Engineer: The target is an armadillo repeat-containing domain protein from asterids, and the sequence here may be only one domain of it. Such repeats stack helices side by side. What chemical problem does this site pose?

Analyst: It is a mixed surface. Aliphatic side chains such as V162, L187 and L191 lie on the target's helices close to polar and charged ones, both basic and acidic. A binder has to cover the greasy parts without burying charge where it gains nothing, and still suit the polar parts.

Engineer: Here are the two starting sequences, each numbered from 1 along its own chain.

Target: MESESTHPDGEETPRTISAVDQTLLLIHSDDPSSQIHAAQEIRRLTKTSHRFRRHFSSAVPPLVLMLRSSSPSATEAALLALLNLAVKDETNKVCIVNAGALEPIISFLQSGSSNLQDHATASLLTLSASSVNKPIIGASGAIPLLVEILRHGSPQSKADAVLALYNLSTYSDNLSLILEAEPIPPLVDLLKTCKKSSKTAEKCTASYGIFSGF

Starting binder: DDDDDDEREERIERFVDFLYNASELKDKLEELQEEFEGGPDPELIEKFVKILKKLADLFEEMYEALVDERDDDDDDDDDDDDDDDDDDDDD

Computed backbone of the complex, before any changes:
Amino acid sequence: MESESTHPDGEETPRTISAVDQTLLLIHSDDPSSQIHAAQEIRRLTKTSHRFRRHFSSAVPPLVLMLRSSSPSATEAALLALLNLAVKDETNKVCIVNAGALEPIISFLQSGSSNLQDHATASLLTLSASSVNKPIIGASGAIPLLVEILRHGSPQSKADAVLALYNLSTYSDNLSLILEAEPIPPLVDLLKTCKKSSKTAEKCTASYGIFSGF
Amino acid sequence: DDDDDDEREERIERFVDFLYNASELKDKLEELQEEFEGGPDPELIEKFVKILKKLADLFEEMYEALVDERDDDDDDDDDDDDDDDDDDDDD
């Protein structure tokens, strides 16, 4: 709706390009540095405000293309922006998967980068909340990788994997894939870290730090 | 403030409840793991899904407790504005 116009009468306030419109111009450009900056701006604007998530829905396709970049900074910026866009937004969750995000997200689960694994796990948790996405995620090969996160992931990613596996389990065809990955032993091991059942404040604080990452 | 002590005690109580509930779910999972050694059947699979649901509910409750200091608290900063304004006006 934004238009630049010369106004001969001089009484209309000219429309200005908003931060949203400027960021959308940059994410659709062909300049990699501009795209990285735009992805970082999308993440910043959508971190605490759900109003911006719908404004940036048109950025999903170029952000998903950035996941396939050879640049680690581009893939990280894009993944973080997509993660924010998916939070509590069903349309964006479906759009992200339809744009082809699962294949690169799956590869990030298999990467040696713990930071990238954490973001990928959080992305699968958020995306799996959509009933439309559950069968697609289940067929992507993500389920055995999520169970591996239960075994060897960070404390935050282990919690995210539990939530993602539950979301996926509500689609019945995913249950056999989950059980074949043998999730019970790592779930027991995860809960053993919570067995420090003393009611002292020190043990409560330690368990809080393990699960919160704060 | 007196409210800070009450909030800390409530957070501690929530984490103690979390630890208790997590310990119960661990015991149920260990029992289920032994039952699966006799071979999976539909009843054991349903029990696994119920335990997984309770785990998910437990972790979601913890996430909500961790993120409750968000924009809504900033929108209710009338007391904060009053404190700043009172200090400035009293001078």

Analyst: The binder is a 91-residue miniprotein that meets the target with two helices and ends in a long acidic tail. Helix 1 carries F15, F18, L19, K26 and L29; helix 2 carries F48, L52, L55 and F59, among others. Every structure and every effect we discuss comes out of a model, and no experiment has checked any of them. The starting binder is the first reference.

Engineer: The first round is V16M/Q33V, two mutations on helix 1. How does the pair do?

Analyst: The predicted effect is negative, so the reference stays as it is. In the reference, V16 touches the target's C204; M16 lies against S197 and S198 instead. Q33 rests on I184, and V33 still does. The pose also shifts, and the binder's M62 loses F211 while Y63 gains Q156. One possible reason is that a longer greasy side chain gains little beside two small polar serines, but the mutations come together, so neither can be blamed alone.

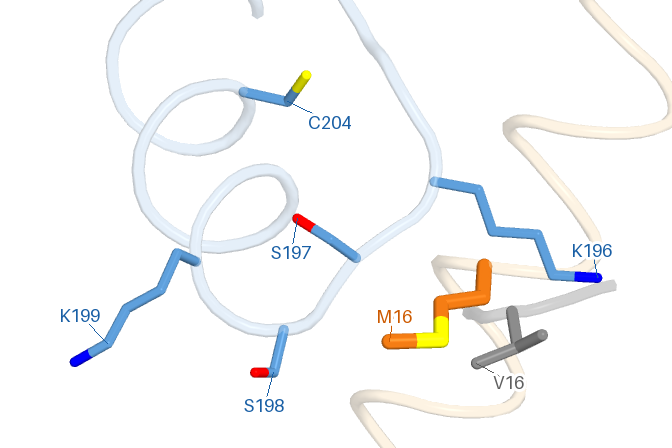
V16M in close-up, with the old side chain gray, the new one orange, and target residues K196, S197, S198, K199 and C204 blue. Dashes in these pictures mark polar contacts in a single prediction; the description keeps to bonds found in a majority of the models.

Engineer: Next is I45V, near the start of helix 2.

Analyst: By the score, this one is level with the reference, which is kept. I45 sits on the target's L179, and so does V45. Valine is just one carbon smaller and equally nonpolar, which probably explains why so little changes. Small adjustments elsewhere, with F36 reaching L179 and L19 leaving C204, don't add up to a predicted difference.

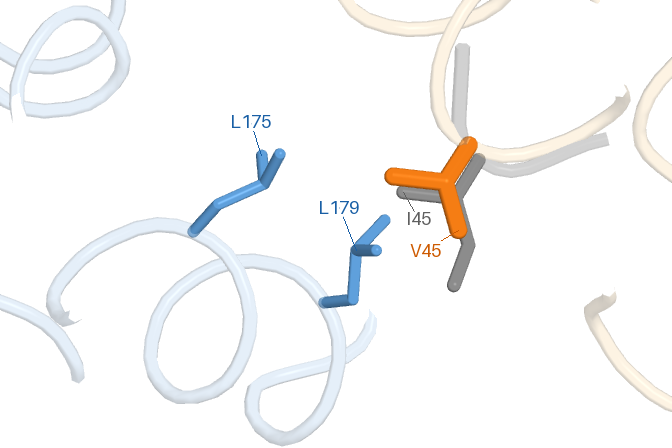
I45V in close-up, with target residues L175 and L179.

Engineer: What about F59E, in the middle of helix 2?

Analyst: It underperforms in silico by a wide margin, and the reference stands. F59 is one of the binder's best-buried side chains, lying against A159, V162, L190 and F211 of the target. With E59, the model no longer settles on a binding pose it trusts, so there are no new contacts to read. The likely reason is that a negative charge is costly in a pocket lined with nonpolar side chains.

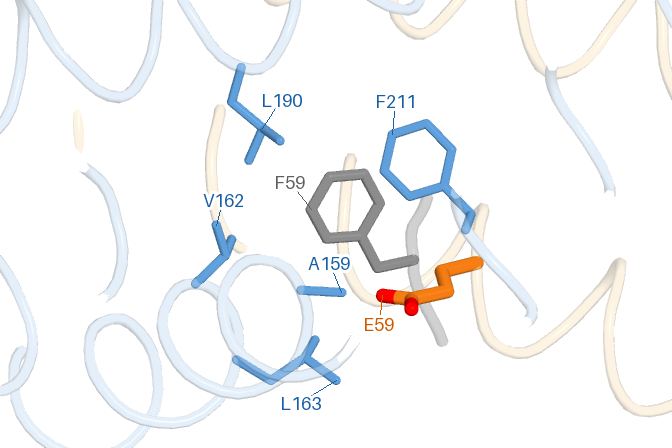
F59E in close-up, the variant laid onto the earlier design's pose, with target residues A159, V162, L163, L190 and F211.

Engineer: L29I looks far gentler on paper. It is on helix 1.

Analyst: Even so, the variant is much less likely to bind, by the model, and it is not carried forward. L29 fits against the target's I184 and L187, and with I29 the model loses confidence in any pose. The two side chains have the same size and the same greasy character, so only the branching differs. Shape may therefore matter here, but the contacts alone don't explain so large a drop.

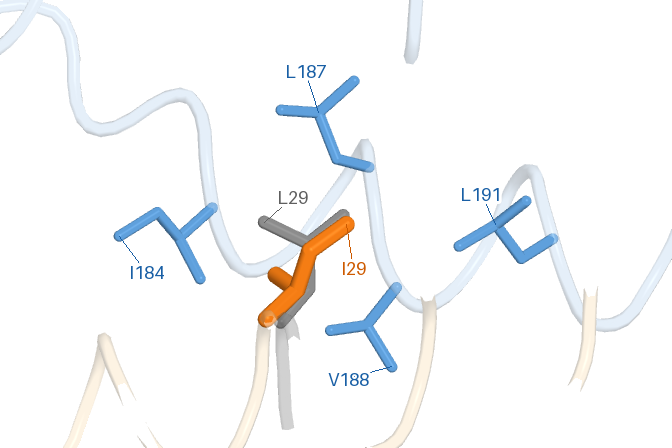
L29I in close-up, with target residues I184, L187, V188 and L191.

Engineer: A22Q is also on helix 1. What does the model make of it?

Analyst: It is far inferior by the score, so A22 stays. That alanine only grazes L191 and C194, which suggests a close approach between helix and target. Q22 is longer and polar, and no reliable pose comes back. My inference is that there is little room for the extra bulk, and little reward for a polar group beside L191.

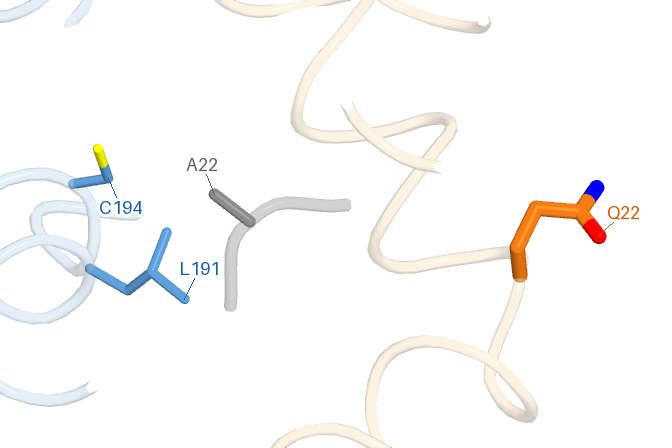
A22Q in close-up, the variant laid onto the earlier design's pose, with target residues L191 and C194.

Engineer: The next round is L29A/F59M, one mutation on each helix.

Analyst: The modelled interaction gets much weaker, and the reference is unchanged. A29 makes only loose contact with I184, V188 and L191, where L29 sat firmly on I184 and L187. M59 keeps A159 and V162 and adds L163, but gives up L190 and F211. The helix shifts too: L19 loses both C194 and C204, while F15 finds I210 and L25 finds L191. Lost greasy contact is a fair explanation for the pair, though the round can't say which mutation costs more.

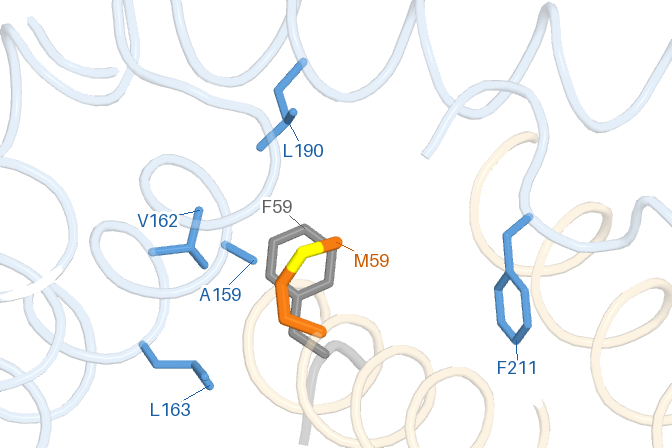
F59M in close-up, with target residues A159, V162, L163, L190 and F211.

Engineer: Then K26E, which reverses a charge on helix 1.

Analyst: The predicted effect is positive, and E26 goes into the new reference. K26 lies along V188, L191 and K192, a positive side chain next to a positive one. E26 keeps L191 and K192 and forms a salt bridge with the target's K195. Swapping like charges for opposite ones is the probable reason. The pose moves as well: L19 trades C194 for K195, A22 now touches K195, and L29 gains V188.

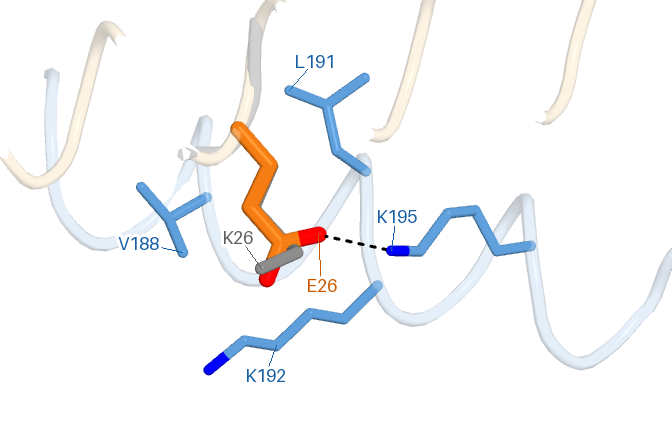
K26E in close-up, with target residues V188, L191, K192 and K195.

Engineer: On top of K26E comes E13L/L58Y, one mutation on each helix.

Analyst: The pair is inferior by the score, and the K26E design remains the reference. The contacts offer little explanation. Position 13 has no steady target contact before or after, and L58 only brushes L191, a touch that Y58 loses. The pose shifts, but nothing separates the two mutations, so the cause stays open.

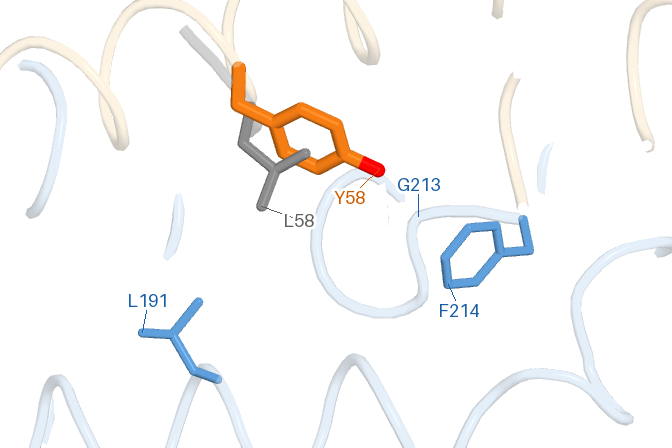
L58Y in close-up, with target residues L191, G213 and F214.

Engineer: K53L puts a greasy residue on helix 2. Does that help?

Analyst: No, it is far less likely to bind, by the model, and K53 is kept. K53 lies against the target's Y166, and with L53 the model can't place the binder confidently. Leucine loses the positive charge and is shorter, so the charge may matter beside that aromatic ring. Still, a single contact is thin evidence for such a large fall.

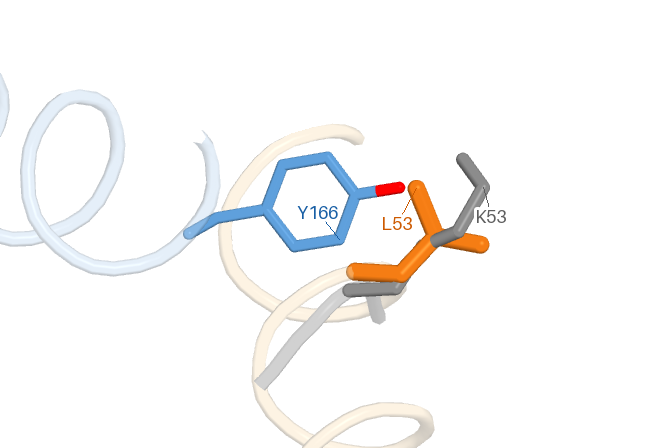
K53L in close-up, with target residue Y166.

Engineer: D81F is out in the acidic tail, in a loop.

Analyst: The predicted effect is close to nil, so the reference doesn't change. Neither D81 nor F81 holds a steady contact with the target. The pose shifts a little, but a side chain that meets nothing has little to gain or lose, which fits the result.

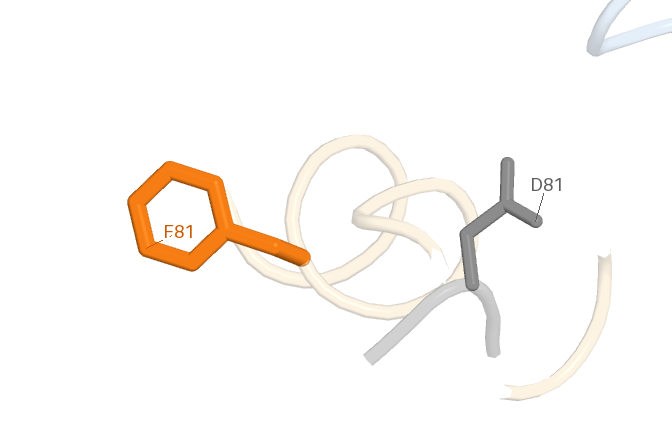
D81F in close-up, the old binder laid onto the new pose, with no target residue close enough to be drawn.

Engineer: F36L, near the end of helix 1, trades an aromatic ring for a smaller side chain.

Analyst: It outperforms the reference in silico, and L36 joins E26 in the new one. The contacts would not have suggested it: F36 sits on L179 and I184, while L36 only skims them. Leucine keeps the position nonpolar with less bulk, and the pose shifts, but the listed contacts don't show where the predicted gain comes from.

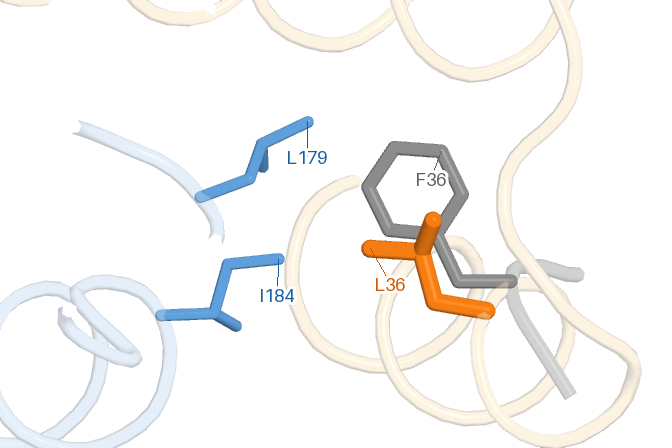
F36L in close-up, with target residues L179 and I184.

Engineer: Now I12R/F15M, both near the start of helix 1.

Analyst: The modelled interaction gets stronger, so R12 and M15 are both carried forward with E26 and L36. In the reference, F15 touches S198, A201, E202 and F211; M15 keeps only S198 and E202. Position 12 has no steady contact with either residue. Fewer contacts and a better score don't explain each other, and the gain can't be assigned to one mutation.

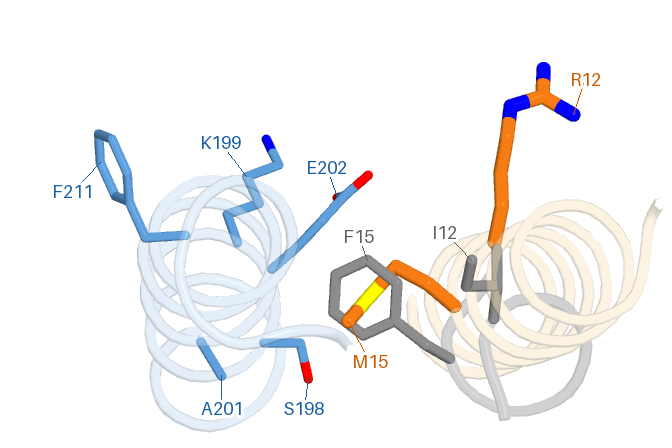
F15M and I12R in close-up, with target residues S198, K199, A201, E202 and F211.

Engineer: Q33E/D79N returns to position 33 and adds a change in the tail.

Analyst: The score barely separates this pair from the reference, which stays. Q33 rests on I184, while E33 touches I184 and P185. Position 79 meets nothing steadily in either version. E33 adds a negative charge but finds no positive partner among its contacts, which may be why the extra touch brings no predicted gain.

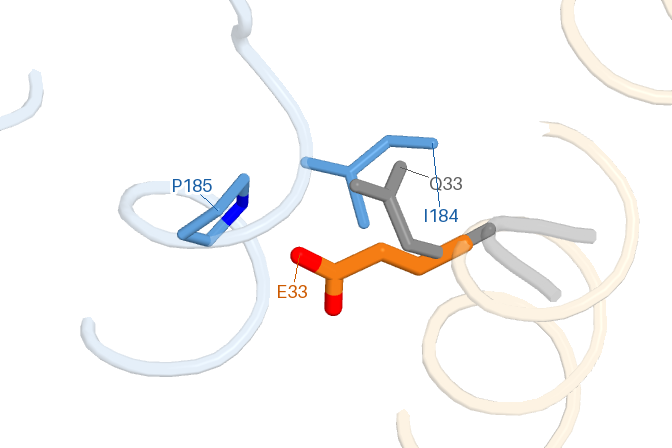
Q33E in close-up, with target residues I184 and P185.

Engineer: D81F comes up again, this time on the newer reference.

Analyst: Once more it is neither superior nor inferior by the score, and D81 remains. The background now includes L36, R12 and M15, yet neither D81 nor F81 has a steady target contact. The pose shifts again without a predicted benefit. The likely reading is the same as before: this position has little say in binding.

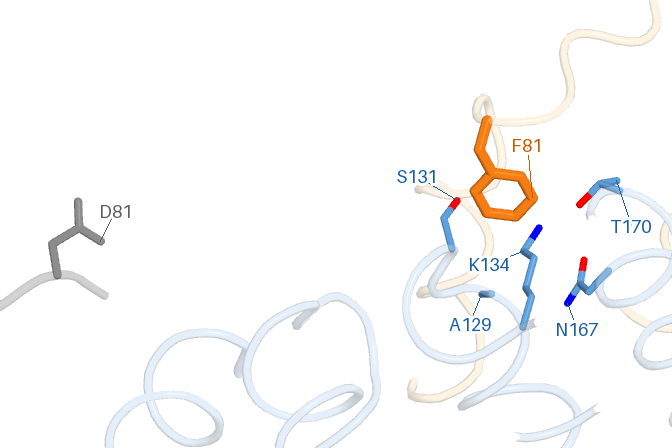
D81F in close-up, the old binder laid onto the new pose, with target residues A129, S131, K134, N167 and T170.

Engineer: D76S removes a charge from the same tail.

Analyst: The model sees no real difference, and the reference holds. Neither D76 nor S76 touches the target steadily. As the pose shifts, M15 picks up I210, but that added contact doesn't move the prediction. One acidic residue fewer, in a tail with many, seems to matter little here.

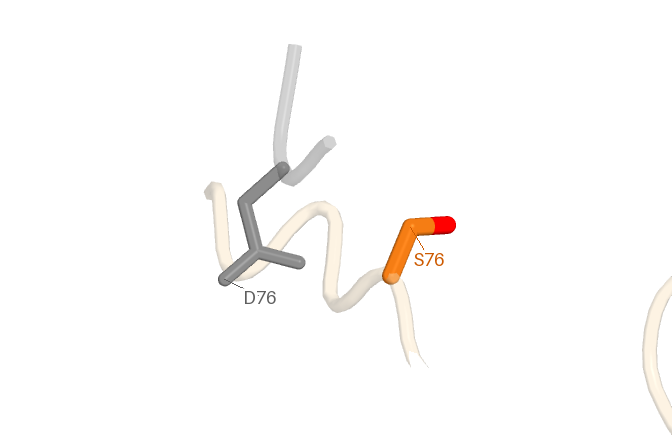
D76S in close-up, the old binder laid onto the new pose, with no target residue close enough to be drawn.

Engineer: And E60K, a charge reversal on helix 2?

Analyst: It performs on a par with the reference in silico, so E60 stays. E60 lies against the target's L163, and K60 touches it only lightly. L163 is uncharged, so it offers neither sign a partner, which plausibly explains why reversing the charge changes so little.

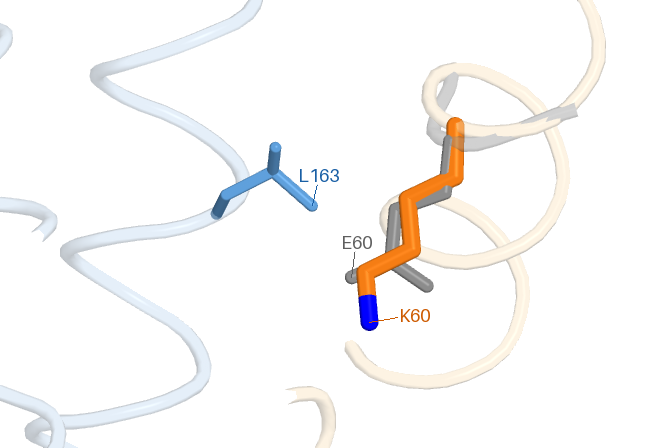
E60K in close-up, with target residue L163.

Engineer: Which design comes out best overall, then?

Analyst: The one carrying K26E, F36L, I12R and F15M. By the score it is far superior to the starting binder, and its modelled pose is a confident one.

Final binder: DDDDDDEREERRERMVDFLYNASELEDKLEELQEELEGGPDPELIEKFVKILKKLADLFEEMYEALVDERDDDDDDDDDDDDDDDDDDDDD

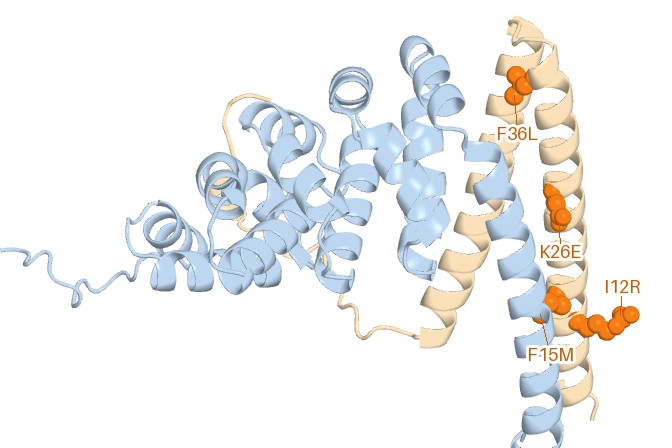
The whole final complex, with the target pale blue, the binder pale orange, and the side chains that differ from the start shown as orange spheres.

Engineer: What does this target want from a binder, going by these predictions?

Analyst: They favor greasy side chains at the core of both helices. On helix 1, L29 lies against I184, L187 and V188; isoleucine there fares far worse, and so does alanine, though only when tested together with F59M. On helix 2, F59 covers V162, L190 and C194. Glutamate there is heavily penalized, and methionine is part of that same failed pair. F48, L52 and L55 also cover nonpolar target residues, but no round tests them.

Engineer: And the charged and smaller positions?

Analyst: Near K192 and K195, the predictions favor a negative side chain, as E26 shows. A22 is best left small, since glutamine fares far worse, and K53 is best kept beside Y166, at least over leucine. Position 36 does better with leucine than with phenylalanine, for reasons the contacts don't reveal. R12 and M15 help as a pair, with their shares unknown.

Engineer: Where is there freedom, and what should a designer avoid?

Analyst: Valine at 45, lysine at 60 and the tail changes at 76 and 81 leave the score about level. The tail isn't all idle, though: in the final model D83 forms a salt bridge with the target's R51, which no round probes. The predictions advise against charge in the greasy pocket around F59, bulk at A22, and judging a mutation by its number of contacts, because F36L and I12R/F15M both score better while touching less.